Q: The target is a Streptomyces transglycosylase SLT domain-containing protein, possibly just one domain: MRRRIRAVFIEAPDRAVAIADCQSFLDPPHILPNINGTRNWGLFQISDARLKELGGTPGKALDPEWNIHAAKRLWSRDRDFGDWPHCDRAFRGSPSPSPSP

The starting binder is an antibody Fv: VH: DVQLQESGPSLVKPSQTLSLTCSVTGDVDEDFLSSWIRKFPGNRLEYMGYVLGDGYTYYNPSLKSRISITRDTSKNQYYLDLNSVTTEDTATYYCANNFFDYWGQGTLVTVSA VL: DIVLTQSPATLSVTPGNSVSLSCRASQSVYIYLHWYQQKSHESPRLLIKFASILESGIPSRFSGSGSGTDFTLSINSVETEDFGMYFCQQVYRSPTTFGGGTKLEIK

How does it sit on the target?

A: With each chain numbered sequentially, VH covers target Pro29, Ile31, Arg39, Trp41, Pro58 and Leu62. VL covers target Phe25, His30 and Leu32 through Ile35, and reaches Pro99. All structures and binding effects here are computed estimates that would need confirming by experiment.

Q: VL Tyr92 rests against target Phe25, and its backbone hydrogen-bonds to target His30. Would the Y92I variant be predicted to bind less well than the starting design?

A: Yes, less well. The modelled pose is uncertain, but isoleucine may be a poor substitute for a flat ring.

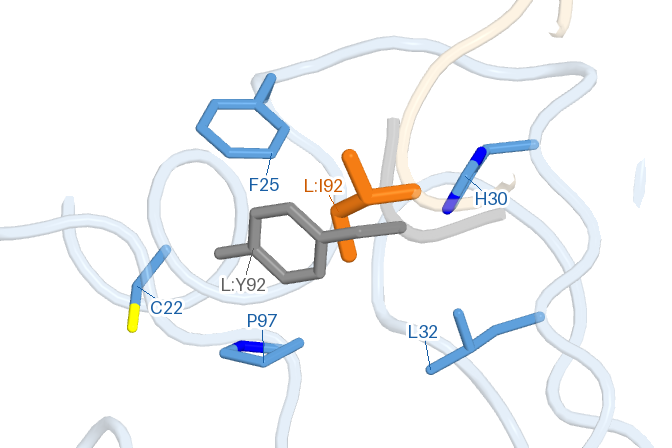
VL Y92I is shown near target Phe25 and His30, with the old side chain gray, the new one orange and target residues blue. Throughout, dashed lines are the polar contacts of just the one model drawn; the description keeps to bonds found in a majority of the models.

Q: Would you expect VL Y92V, at that same contact, to help this binder engage the target?

A: No, it should hinder engagement greatly. No reliable pose emerges; valine, smaller still, may cover even less of target Phe25.

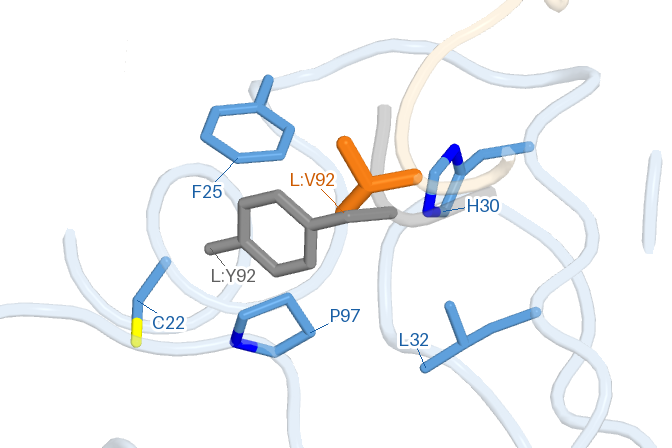
VL Y92V is shown with target Phe25, His30 and Leu32.

Q: VL Tyr32 touches target Leu32 and Pro99. Does Y32L weaken or strengthen the predicted association?

A: It weakens it. The new contacts are unresolved, though leucine may lack the breadth to span those residues.

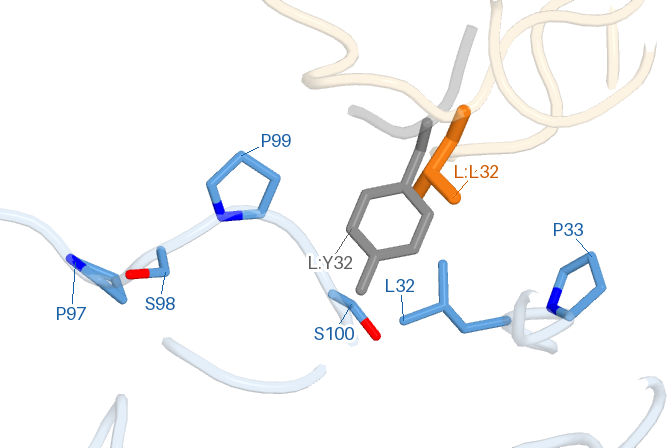
VL Y32L is shown with target Leu32, Pro33 and Pro99.

Q: VH Tyr58 lies against target Pro29. Would the Y58L variant be expected to bind less well than the running best?

A: Yes, weaker binding is predicted. Its placement is unclear, but aromatic rings stack well on proline, and leucine probably forfeits that fit.

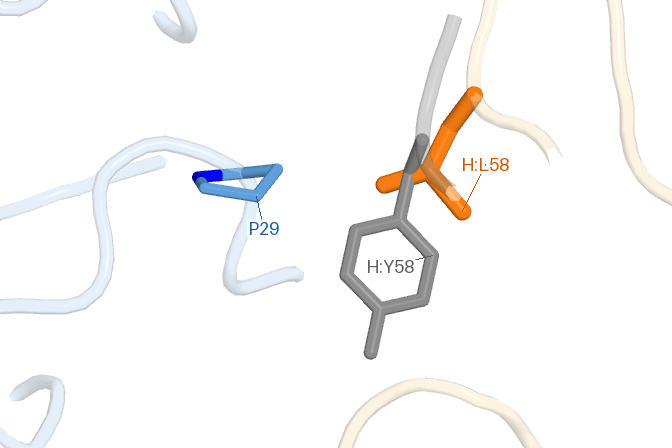
VH Y58L is shown with target Pro29.

Q: Would VH Y58P, replacing the same ring, be predicted to bind less well than the running best?

A: Yes, far less well, with no dependable pose. Proline removes the aromatic face and a backbone hydrogen-bond donor, and may distort the chain.

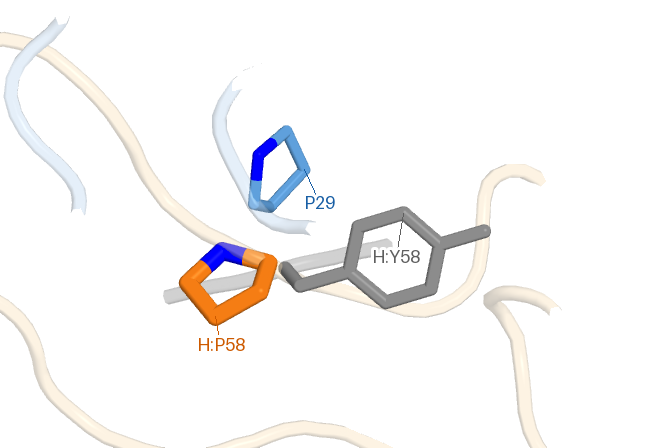
VH Y58P is shown with target Pro29.

Q: VH Leu52 contacts target Trp41 and Pro58, while VL Tyr92 meets target Phe25 and His30. Would you expect VH L52F with VL Y92L to help engagement?

A: No, they should hinder it severely. The pose is uncertain. Losing VL Tyr92 is a plausible cause, given the earlier variants, but the two changes cannot be separated.

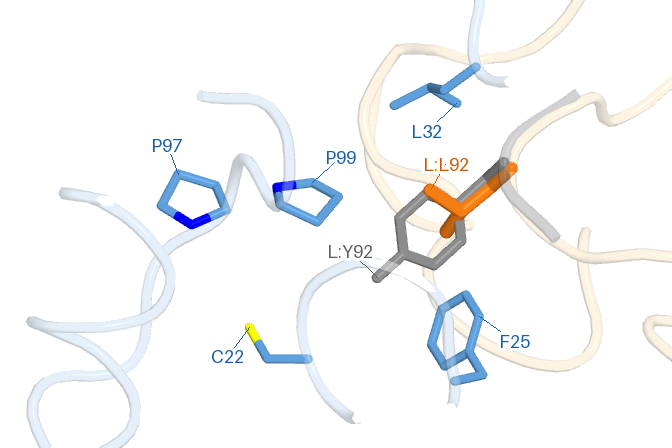
VL Y92L is shown with target Phe25 and Leu32.

Q: VL Tyr32 meets target Leu32 and Pro99, and VL Ser94 grazes target Asp27 and His30. Does Y32W with S94P weaken or strengthen the modelled association?

A: It weakens it, leaving no trustworthy contacts to inspect. Tryptophan could be too bulky, or proline could constrain its loop unfavorably.

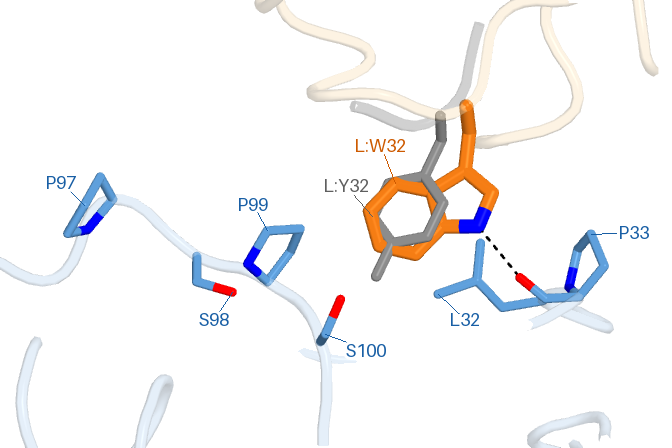
VL Y32W is shown with target Leu32, Pro33 and Pro99.

Q: VL Phe50 covers target Pro33, Asn34 and Ile35. Would weaker binding be expected from VL F50D together with VL Y92L, beside target Phe25 and His30?

A: Yes, much weaker binding is predicted. The geometry is unsettled, but a charge against a largely nonpolar patch may compound the loss of tyrosine. The starting design remains the running best.

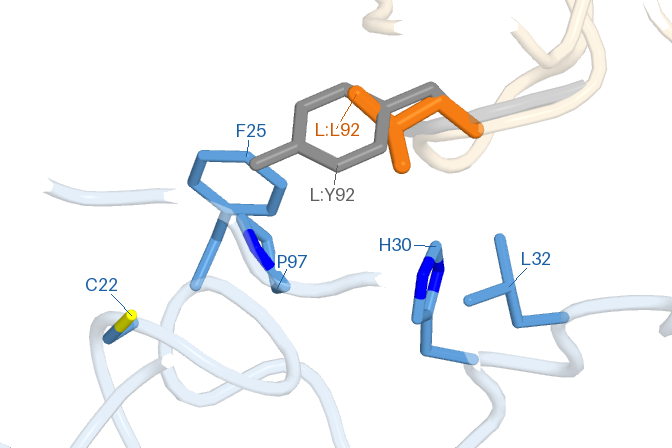
VL Y92L is shown near target Phe25 and His30, with the variant laid onto the earlier design's pose.

Q: VH Tyr50 hydrogen-bonds to the target's Pro29 backbone and touches its Ile31 and Leu62. VL Tyr30 skims target Ser96 and Pro97. Would VH Y50F with VL Y30L be predicted to bind less well?

A: No, it is predicted to bind better, and both changes carry forward. VH Phe50 loses the hydrogen bond but keeps the nonpolar contacts, while VL Leu30 settles against target Pro99. Improved hydrophobic packing may explain the gain, though neither change can be credited alone.

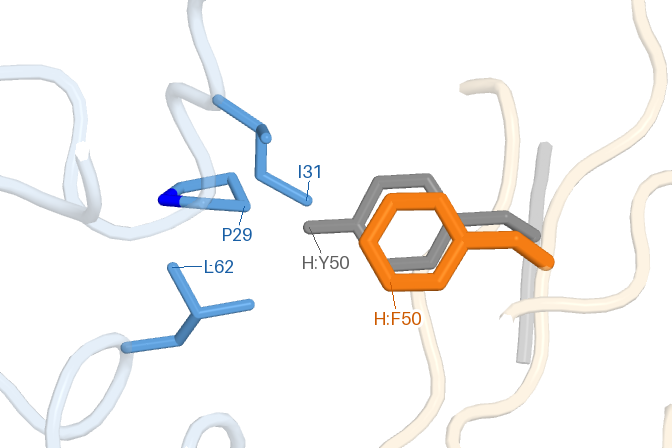
VH Y50F is shown with target Pro29, Ile31 and Leu62.

Q: Would you expect VL F50Y, where phenylalanine covers target Pro33 through Ile35, to help engagement?

A: No, it should hinder engagement. Tyrosine keeps that packing and hydrogen-bonds to the backbone of target Pro33 and Asn34, but VH Asp54 loses a hydrogen bond to target Thr57. That loss, or the cost of burying a hydroxyl, may outweigh the additions.

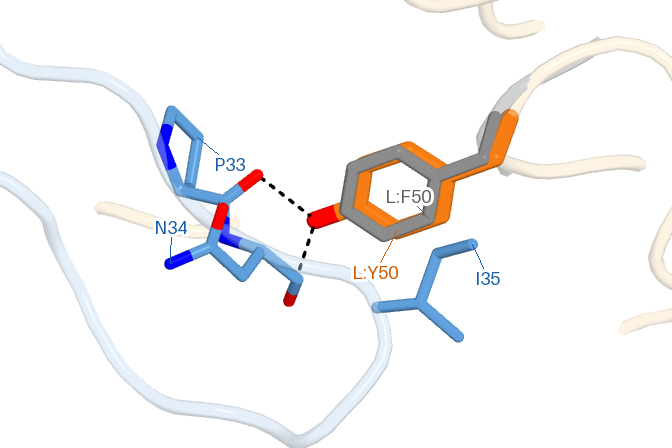
VL F50Y is shown with target Pro33, Asn34 and Ile35.

Q: VL Ile53 adjoins that Phe50 patch, touching target Ile35. Does VL F50L with I53V weaken or strengthen the predicted association?

A: It does neither, so the pair is not kept. VL Leu50 retains only target Ile35, which VL Val53 hardly reaches. VL Tyr32 gains contact with target Pro33, perhaps compensating.

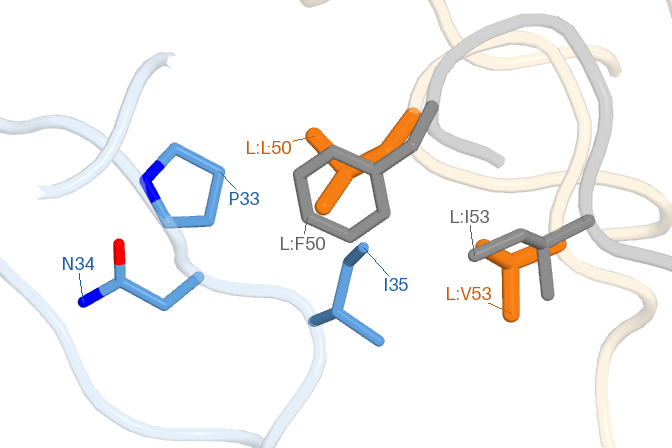
VL F50L and I53V are shown with target Pro33, Asn34 and Ile35.

Q: In the running best, target Arg39 forms a salt bridge with VH Asp31, hydrogen-bonds to that residue's backbone and touches VH Asn98. Would VH D31E with N98E be expected to bind less well?

A: No, comparable binding is predicted, and the running best stands. Both glutamates form salt bridges with target Arg39, and VH Glu98 keeps the packing, but the backbone hydrogen bond disappears. The cost of stripping water from the charges may also offset the added attraction.

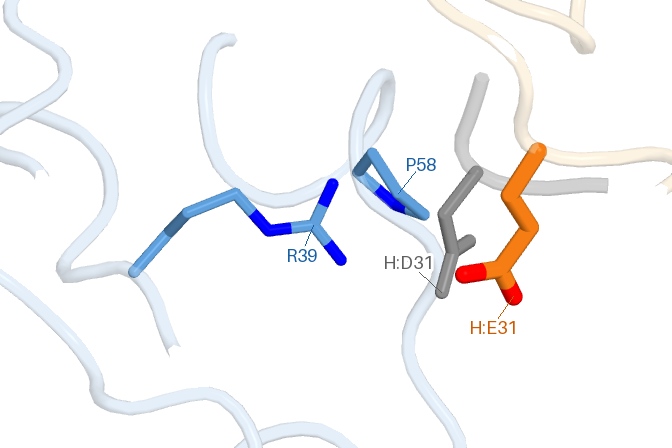
VH D31E is shown with target Arg39 and Pro58.

Q: VL Arg93 leans on target Phe25. Would the R93W variant be predicted to bind less well than the running best?

A: Yes, less well. Tryptophan keeps that contact and VL Tyr92 gains one with target Leu32, so the contacts do not explain the decline.

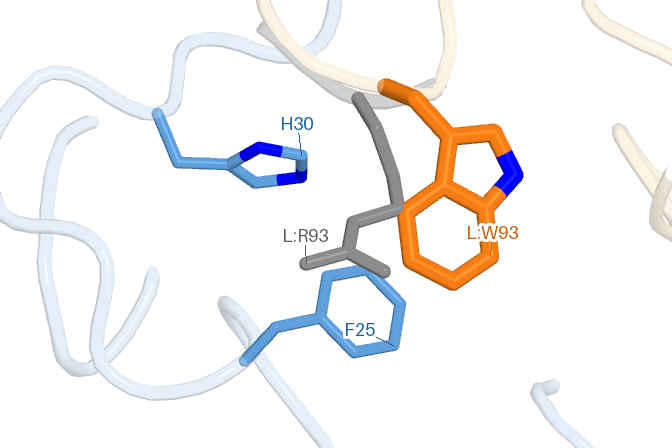
VL R93W is shown with target Phe25 and His30.

Q: VH Asp54 hydrogen-bonds to target Thr57 and the target's Gly59 backbone. Would you expect D54S to help engagement?

A: Yes, it should help, and it joins the running best. Serine gives up those bonds and only brushes target Gly59, while VH Tyr56 trades contact with target Gly59 for Pro29. That shift, or removing a charge that is costly to bury, may account for the gain.

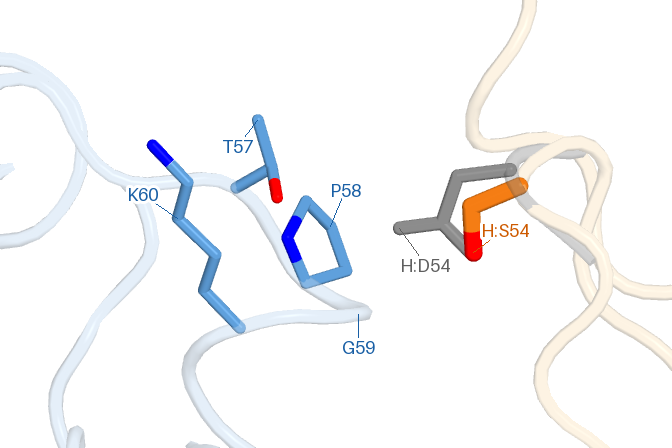
VH D54S is shown with target Thr57, Pro58 and Gly59.

Q: VH Tyr56 now lies against target Pro29 and Leu62. Does Y56V weaken or strengthen the computed association?

A: It does neither, so tyrosine stays. Valine touches target Gly59 and Leu62, suggesting that a smaller nonpolar group suffices here.

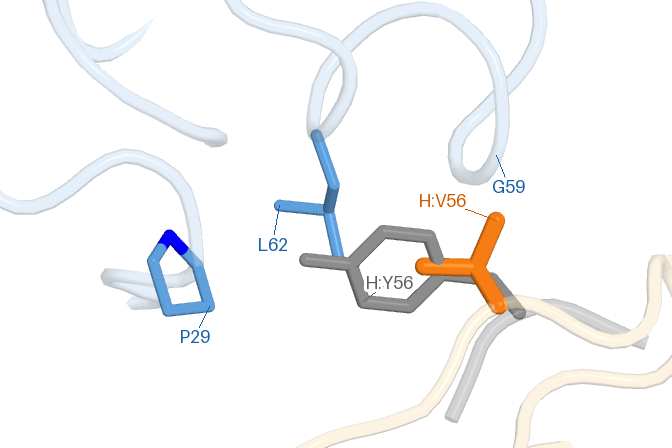
VH Y56V is shown with target Pro29, Gly59 and Leu62.

Q: VL Ser94 now makes only glancing contact with target Asp27 and Pro29. Would the S94N variant be expected to bind less well than the running best?

A: No; better binding is predicted, and the change is kept. Asparagine hydrogen-bonds to target Asp27 and the target's Pro29 backbone, probably because its amide reaches partners that serine cannot.

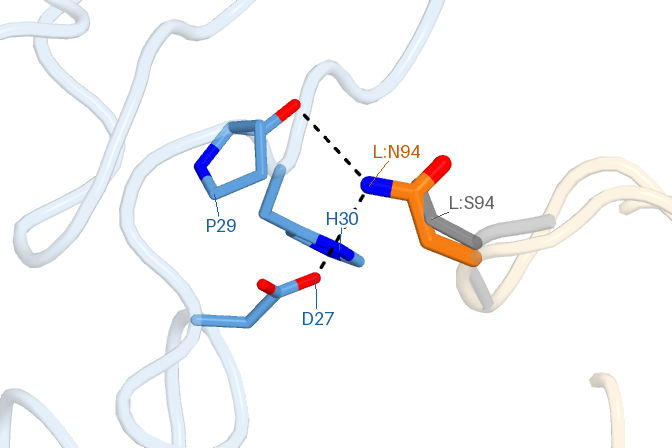
VL S94N is shown with target Asp27, Pro29 and His30.

Q: Which design comes out best overall?

A: The one carrying VH Y50F and D54S with VL Y30L and S94N. It has a confidently modelled interface and is predicted to bind far better than the start: VH: DVQLQESGPSLVKPSQTLSLTCSVTGDVDEDFLSSWIRKFPGNRLEYMGFVLGSGYTYYNPSLKSRISITRDTSKNQYYLDLNSVTTEDTATYYCANNFFDYWGQGTLVTVSA VL: DIVLTQSPATLSVTPGNSVSLSCRASQSVLIYLHWYQQKSHESPRLLIKFASILESGIPSRFSGSGSGTDFTLSINSVETEDFGMYFCQQVYRNPTTFGGGTKLEIK

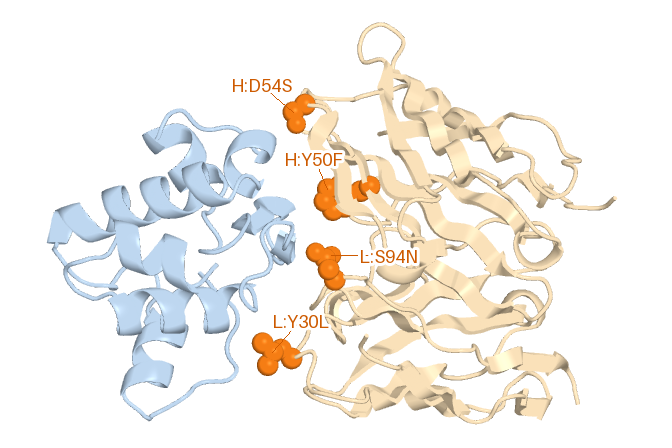
The final complex is shown with the target pale blue, the binder pale orange and side chains that differ from the start as orange spheres.

Q: What does this target want from a binder?

A: The predictions favor nonpolar packing on its proline-rich surface. They prefer tyrosine to the aliphatic replacements at VL 92 against target Phe25, VL 32 against target Leu32, and VH 58 against target Pro29. VH Leu52 and Phe99 and VL Phe50 and Val91 supply further packing. VH Phe50 and VL Leu30 are favored as a pair, along with a small neutral residue at VH 54 and an amide at VL 94 to reach target Asp27.

Smaller nonpolar side chains appear tolerated at VH 56, and at VL 50 and 53 together. The predictions argue against losing those key tyrosines, especially to valine at VL 92 or proline at VH 58, and against tyrosine at VL 50 or tryptophan at VL 93. An extra hydrogen bond or salt bridge does not by itself ensure better predicted binding.